# Mutating a nanobody against an actinomycete transcriptional regulator

Target sequence: MTEQRIRFRDLKHYETVEDLDELTGPAHGTVTLPVSVFWSGVTRTFDLDNPSHRAQVYSSVLTNGYGPQMREFVNRDRFIEDWSRLRLDQRIVDLWTSRHPVLAGIEREW

Starting nanobody: QVQLVESGGGLVQPGRSLRLSCAASGYDIEFYNSAWYRQAPGKQRELVASIYVVDITDYADSVKGRFTISRDNGKNTVYLQMNSLKPEDTAVYYCNVGGGEYWGQGTQVTVSS

Backbone model:
Amino acid sequence: MTEQRIRFRDLKHYETVEDLDELTGPAHGTVTLPVSVFWSGVTRTFDLDNPSHRAQVYSSVLTNGYGPQMREFVNRDRFIEDWSRLRLDQRIVDLWTSRHPVLAGIEREW
Amino acid sequence: QVQLVESGGGLVQPGRSLRLSCAASGYDIEFYNSAWYRQAPGKQRELVASIYVVDITDYADSVKGRFTISRDNGKNTVYLQMNSLKPEDTAVYYCNVGGGEYWGQGTQVTVSS
Repeated sequence: MTEQRIRFRDLKHYETVEDLDELTGPAHGTVTLPVSVFWSGVTRTFDLDNPSHRAQVYSSVLTNGYGPQMREFVNRDRFIEDWSRLRLDQRIVDLWTSRHPVLAGIEREW
Repeated sequence: QVQLVESGGGLVQPGRSLRLSCAASGYDIEFYNSAWYRQAPGKQRELVASIYVVDITDYADSVKGRFTISRDNGKNTVYLQMNSLKPEDTAVYYCNVGGGEYWGQGTQVTVSS
């Protein structure tokens, strides 16, 4: 390989929380994601009562966010409810299931 | 290592169509939002179209009804179908993924009579 090792800043850094109980985000209603988490859309406002919108919020926060965004935007119970259907990079799935046994016990559709 | 290769640009007359492709390698586009941006000389890069992980699409007002973003996960490729092209669409078009971290080199689209 002639390419240098990808620099650390070029690798996707994924985080989780220490305990799912830290995920105290809203279960319902409208949220607006910060540009640090979601910058690829014309709008950044989502309705958590819409399952597709909620899935997009959680996938974006887990993929692009870190602890503070996870605690602010992810609701523990809704997240567990959605877990099997969230489209997530395997590295994210591995991280979250290795840390959180309740997620490891859920059969994933993806 | 992530690579994005844009293609499909060219010189066309107003009213014609082009289809841009962005072939990705080093990651699966299925799990990330993808977007097309464009930059005209002397202007800021602007978002044109997005397709989200959940297959929701979003468009800048200037292209709604004329452009369609899509993807083929089996080919790991994102597309931009550009219909009814106008001189104002002249720009270098860039594919972007991974929440903004990965960019291609761009493909030139020129619309002139």

Both chains are numbered sequentially, without an antibody numbering scheme. The target, a transcriptional regulator from Actinomycetes or possibly one domain of it, offered a site built from the F38–V42 loop, the helix carrying Q56 and T63, the R87–D89 loop and an N-terminal stretch around F8 and Y14.

Every structure and effect described here was computed, and none was measured. Each mutant was made from, and compared with, the best design so far, called the incumbent.

## 1. Y52S

The binder's Y52, in CDR2, lay against target F38, G41, F46 and Q56. Under Y52S, predicted affinity fell steeply. The mutant could not be placed reliably on the target, perhaps because serine left the ring's space unfilled.

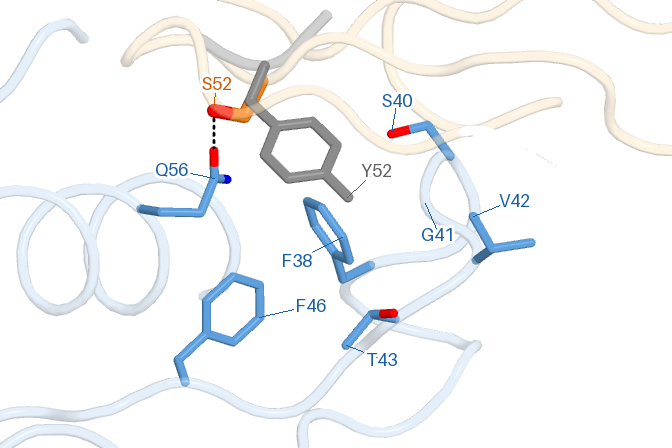
Y52S near target F38, G41, F46 and Q56, with the old side chain gray, the new one orange and target residues blue. Dashes in these pictures mark polar contacts in a single prediction; the discussion ignores those that don't recur across predictions.

## 2. N33D

In CDR1, N33 hydrogen-bonded to target S40 and Q56. After N33D, predicted affinity was much higher, and this mutant became the incumbent. Aspartate kept both partners, and both it and the binder's Y52 now nestled against S40, although binder D58 lost its bond to target T43. A carboxylate may accept hydrogen bonds from these neutral donors more strongly than an amide does.

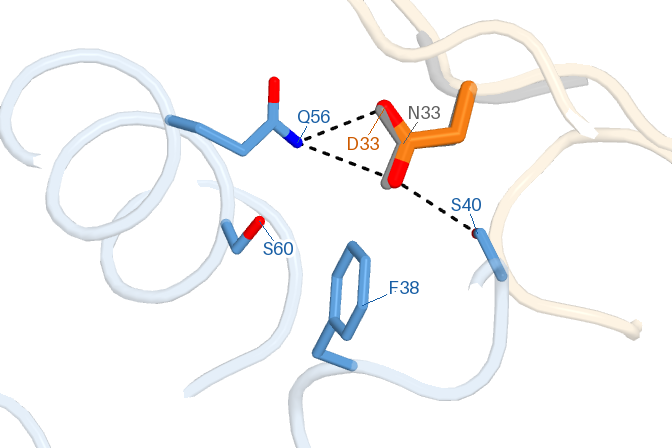
N33D with target F38, S40, Q56 and S60.

## 3. Y52I

Binder Y52 now touched target F38, S40, G41, F46 and Q56. Of the incumbent and the Y52I mutant, the better predicted binder was the incumbent. Isoleucine reached only F38 and Q56, suggesting that a short, branched side chain covered this loop less well.

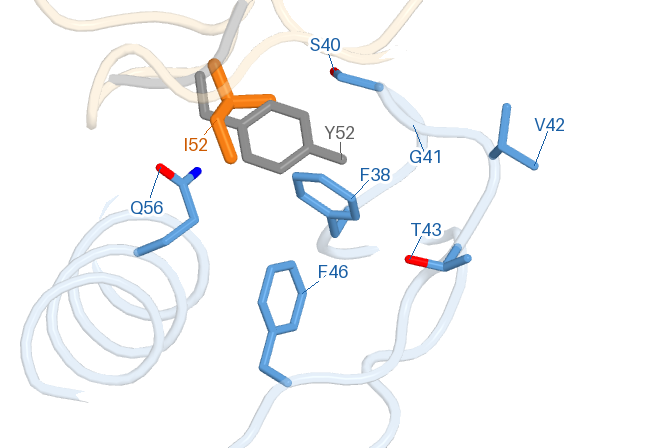
Y52I beside target F38, S40, G41, F46 and Q56.

## 4. S50D

S50, in CDR2, hydrogen-bonded to the backbone of target S40. What S50D did was reduce predicted binding. The aspartate bonded to the backbone of target G41 instead, while binder D33 lost its hold on S40 and framework residue L47 left G41. A second carboxylate near D33 may have disturbed the arrangement.

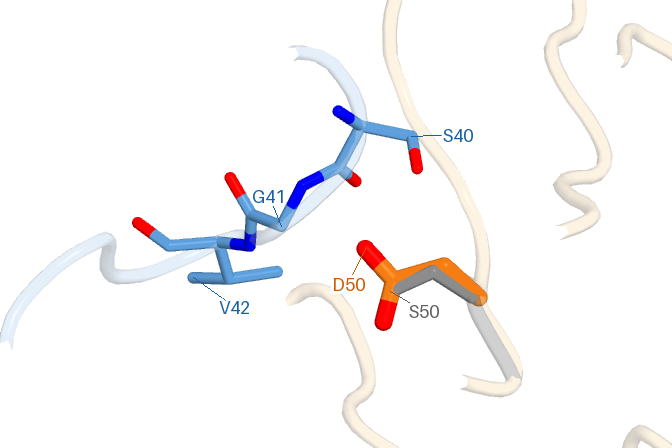
S50D against target S40, G41 and V42.

## 5. G26E and I56M

G26, in CDR1, had no lasting target contact, and I56, in CDR2, rested on target S52. As far as predicted binding went, G26E with I56M was roughly neutral, so the incumbent stayed. E26 formed a salt bridge with target R7, M56 shifted to target H53, and binder Y52 lost target F46. The mutations may have been individually unimportant or may have cancelled out.

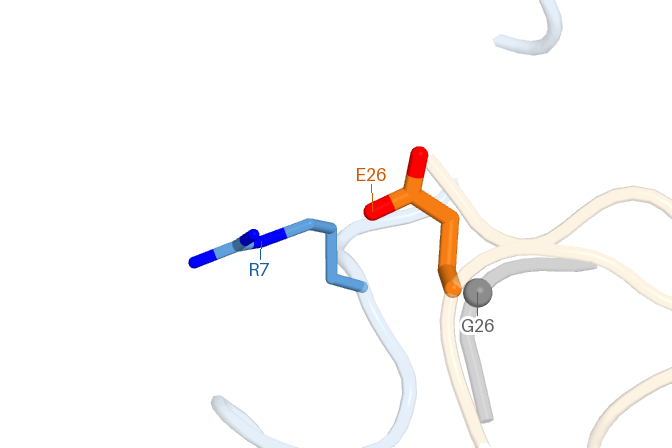
G26E with target R7.

## 6. Y27K

Y27, in CDR1, only grazed target F8 and R9. Under Y27K, predicted affinity hardly moved, and the mutation was not kept. Lysine found no regular partner, binder Y32 lost its hydrogen bond to target Y14, and binder Y102 left F8. These losses apparently mattered little in this design.

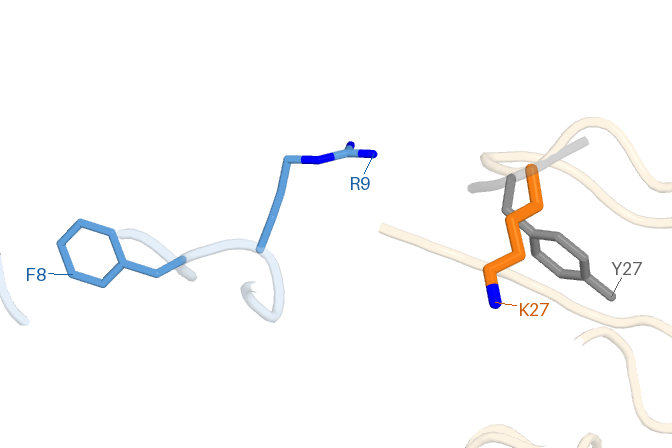
Y27K near target F8 and R9.

## 7. G26E and D58Y

G26 still sat clear of the target, while D58, in CDR2, touched target V42 and hydrogen-bonded to its backbone. After G26E and D58Y, predicted affinity was higher, and both were carried forward.

Y58 lay on V42 without the hydrogen bond, and E26 had no consistent partner. Binder A35 gained target W39, while binder L47 lost V42 and binder Y52 lost target G41 and F46. An aromatic ring plausibly suits a valine better than a carboxylate does, but neither mutation was tested alone.

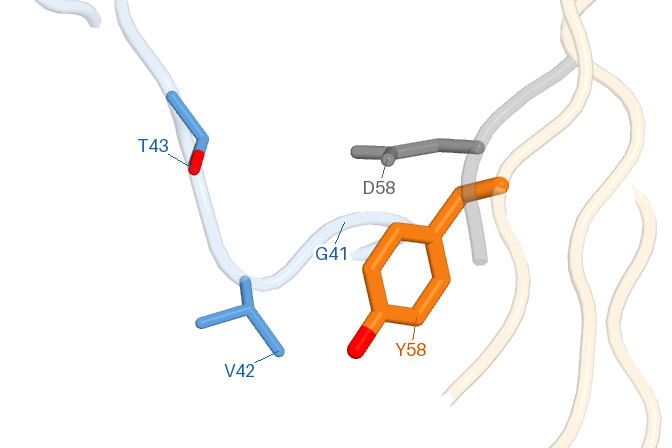
D58Y beside target G41, V42 and T43.

## 8. V54G

V54, in CDR2, sat against target A55 and Q56, its backbone hydrogen-bonding to Q56. Between the incumbent and V54G, the incumbent was by far the better predicted binder. No dependable binding mode emerged for the mutant. Glycine probably both removed packing against the helix and loosened the bonding backbone.

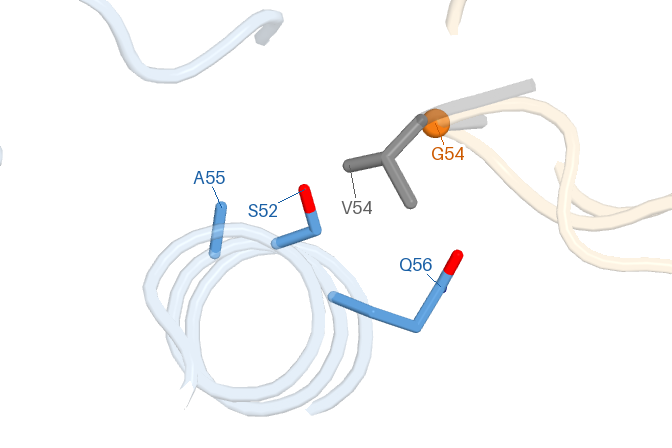
V54G near target S52, A55 and Q56.

## 9. Y27L

In this incumbent, binder Y27 leaned on target F8. Y27L sharply reduced predicted binding. Leucine made no lasting contact, and binder D33 and A35 both came away from target W39. The disturbance may have spread along CDR1, though the contacts do not explain why lysine had been tolerated earlier.

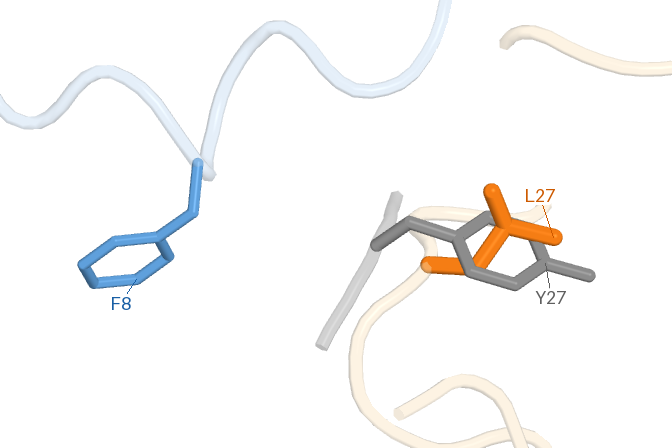
Y27L with target F8.

## 10. Y32F

Y32, in CDR1, touched target F8 and T63 and hydrogen-bonded to target Y14 and D89. For predicted binding, Y32F was detrimental. Phenylalanine kept the packing but lost the hydrogen bonds, pointing to a useful role for the hydroxyl. Since the Y14 bond had vanished in mutant 6 without evident cost, D89 may be the more important partner.

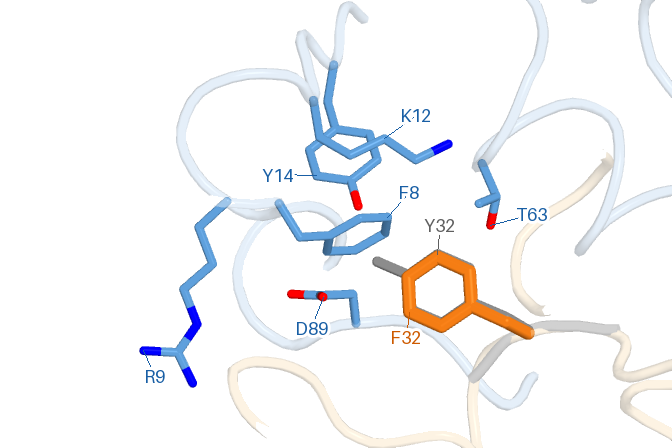
Y32F among target F8, Y14, T63 and D89.

## 11. F31G

F31, in CDR1, covered target R87, L88 and D89. Under F31G, predicted affinity moved downward. Glycine merely brushed that loop and target T63, and binder L47 lost target G41. A new hydrogen bond from binder Y32 to target R91 apparently could not replace the ring's broad contact.

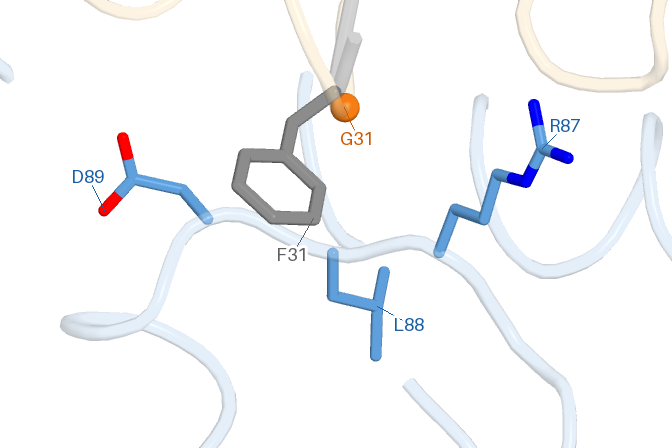
F31G against target R87, L88 and D89.

## 12. Y52F

Binder Y52 was resting on target F38, S40 and Q56. After Y52F, predicted affinity was much lower. Phenylalanine touched the same residues, so the contacts leave the drop unexplained. The hydroxyl may matter, although isoleucine also lacked it and had suffered less in an earlier incumbent.

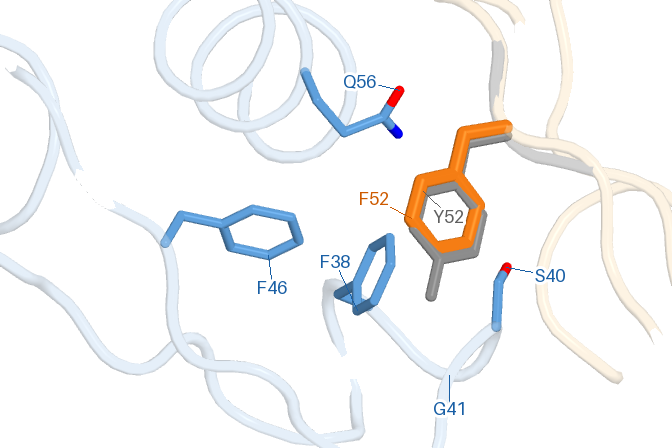
Y52F with target F38, S40, G41, F46 and Q56.

## 13. Y27D

Binder Y27 still lay against target F8. Of the incumbent and Y27D, the incumbent was predicted to bind better.

Yet aspartate touched target R7, F8 and R9, hydrogen-bonding to the F8 backbone and forming a salt bridge with R9. Binder E26 paired with target R5, binder V97 met F8 as binder Y102 left it, and the backbone of binder G98 bonded to target K12. These gains do not account for the result, though exposed salt bridges often barely repay the cost of shedding water.

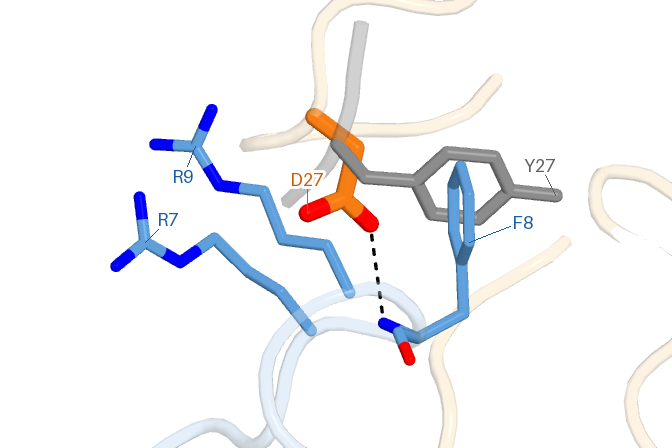
Y27D beside target R7, F8 and R9.

## 14. G99P

G99, in CDR3, made only glancing contact with target W39. What G99P did was weaken predicted binding. Proline just skimmed target Y14, T63 and N64. Its rigid ring may have forced the loop into a less suitable shape.

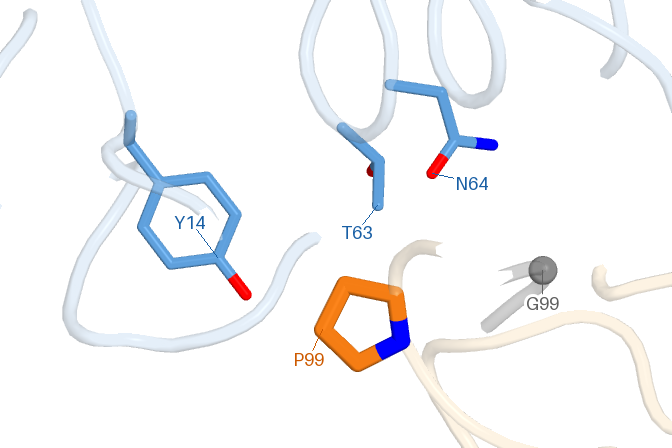
G99P near target Y14, T63 and N64, with the old binder laid onto the new pose.

## 15. D33N and V54T

Binder D33 touched target W39 and S40 and hydrogen-bonded to S40 and target Q56, while binder V54 sat on target A55 and Q56. For predicted binding, D33N with V54T was strongly detrimental. The complex had no trustworthy pose. Reversing the mutation from mutant 2 probably contributed, while the effect of threonine could not be separated out.

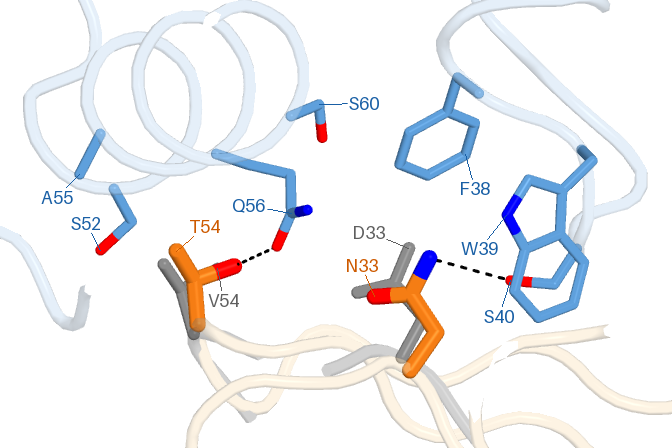
D33N and V54T with target W39, S40, A55 and Q56.

## 16. Y59R

Y59, at the end of CDR2, made no persistent target contact. Under Y59R, predicted affinity moved upward, and the mutant became the incumbent. Arginine did not engage the target either, although binder Y102 moved from target F8 to L11. The contacts offer no clear cause, and the effect may have been indirect.

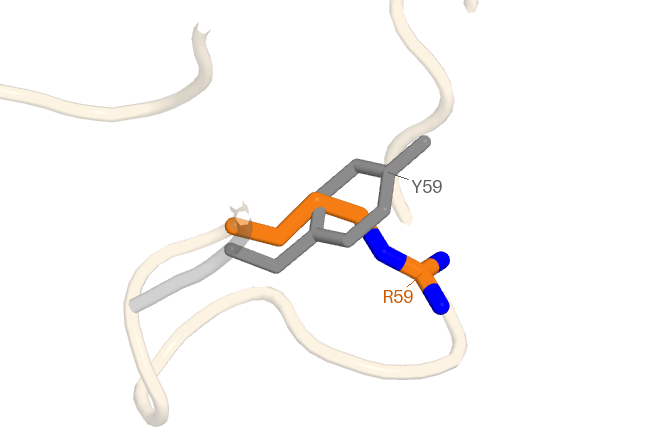
Y59R, with no target residue close enough to draw.

## 17. G98S

The backbone of G98, in CDR3, hydrogen-bonded to target K12. After G98S, predicted affinity was far lower. Serine lost that bond and only grazed target W39. Binder D33 and A35 also left W39, and binder S50 no longer pressed against target S40, so this loop may have been less well seated.

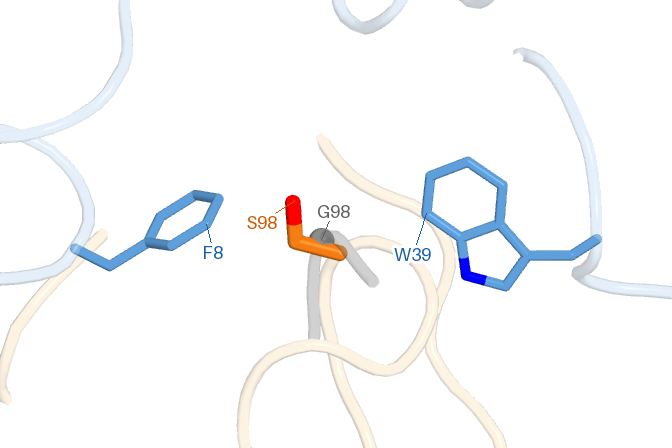
G98S near target F8 and W39.

## 18. G98D

Binder G98 again started with its backbone bond to target K12. Between the incumbent and G98D, neither was clearly the better predicted binder, and the incumbent stayed.

Aspartate also lost the bond and scarcely met target W39. Binder Q1 gained a backbone hydrogen bond with target I6 and binder V97 reached target F8, while binder Y27 lost target R9 and binder N96 lost W39. Unlike with serine, D33 and A35 held on to W39, which may matter more than the K12 bond.

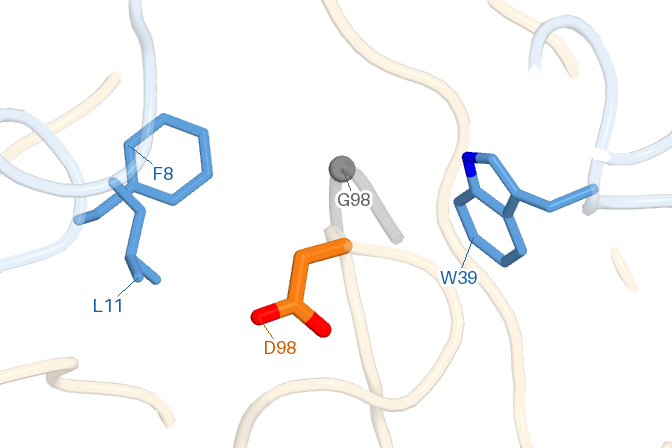
G98D near target F8, L11 and W39.

## The final design

The best design was mutant 16, carrying G26E, N33D, D58Y and Y59R. It was predicted to bind far better than the starting nanobody, with a confidently modelled interface.

Final sequence: QVQLVESGGGLVQPGRSLRLSCAASEYDIEFYDSAWYRQAPGKQRELVASIYVVDITYRADSVKGRFTISRDNGKNTVYLQMNSLKPEDTAVYYCNVGGGEYWGQGTQVTVSS

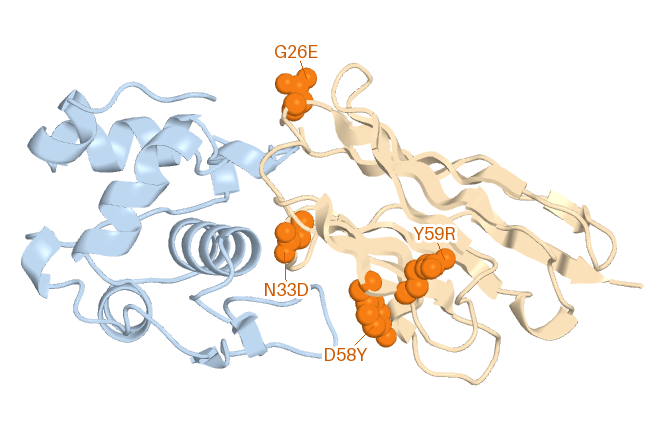
The final complex, with the target pale blue, the binder pale orange and the side chains that differ from the start as orange spheres.

## What this target wants

The predictions favor a close fit around target F38–G41 and Q56. On the binder, that means aspartate at 33 to accept hydrogen bonds, a small serine at 50, tyrosine specifically at 52, and valine at 54 against the helix. They also favor CDR1 aromatics: F31 over the target's R87–D89 loop, Y32 with its hydroxyl toward target D89 and Y14, and Y27 by target F8, although lysine was once tolerated there.

Binder Y58 on target V42 and binder E26, paired with target R7 in the final model, were favored only as a pair. R59 was favored without an evident contact. Binder V53 and D55 engaged target R87 but were never varied.

The predictions argue against stripping the side chains from binder positions 31 or 54, and against aspartate at 50, leucine or aspartate at 27, serine at 98 and proline at 99. Loosening the grip of binder D33 and A35 on target W39 accompanied large predicted losses, while extra salt bridges at the target's N-terminus did not by themselves signal a better design.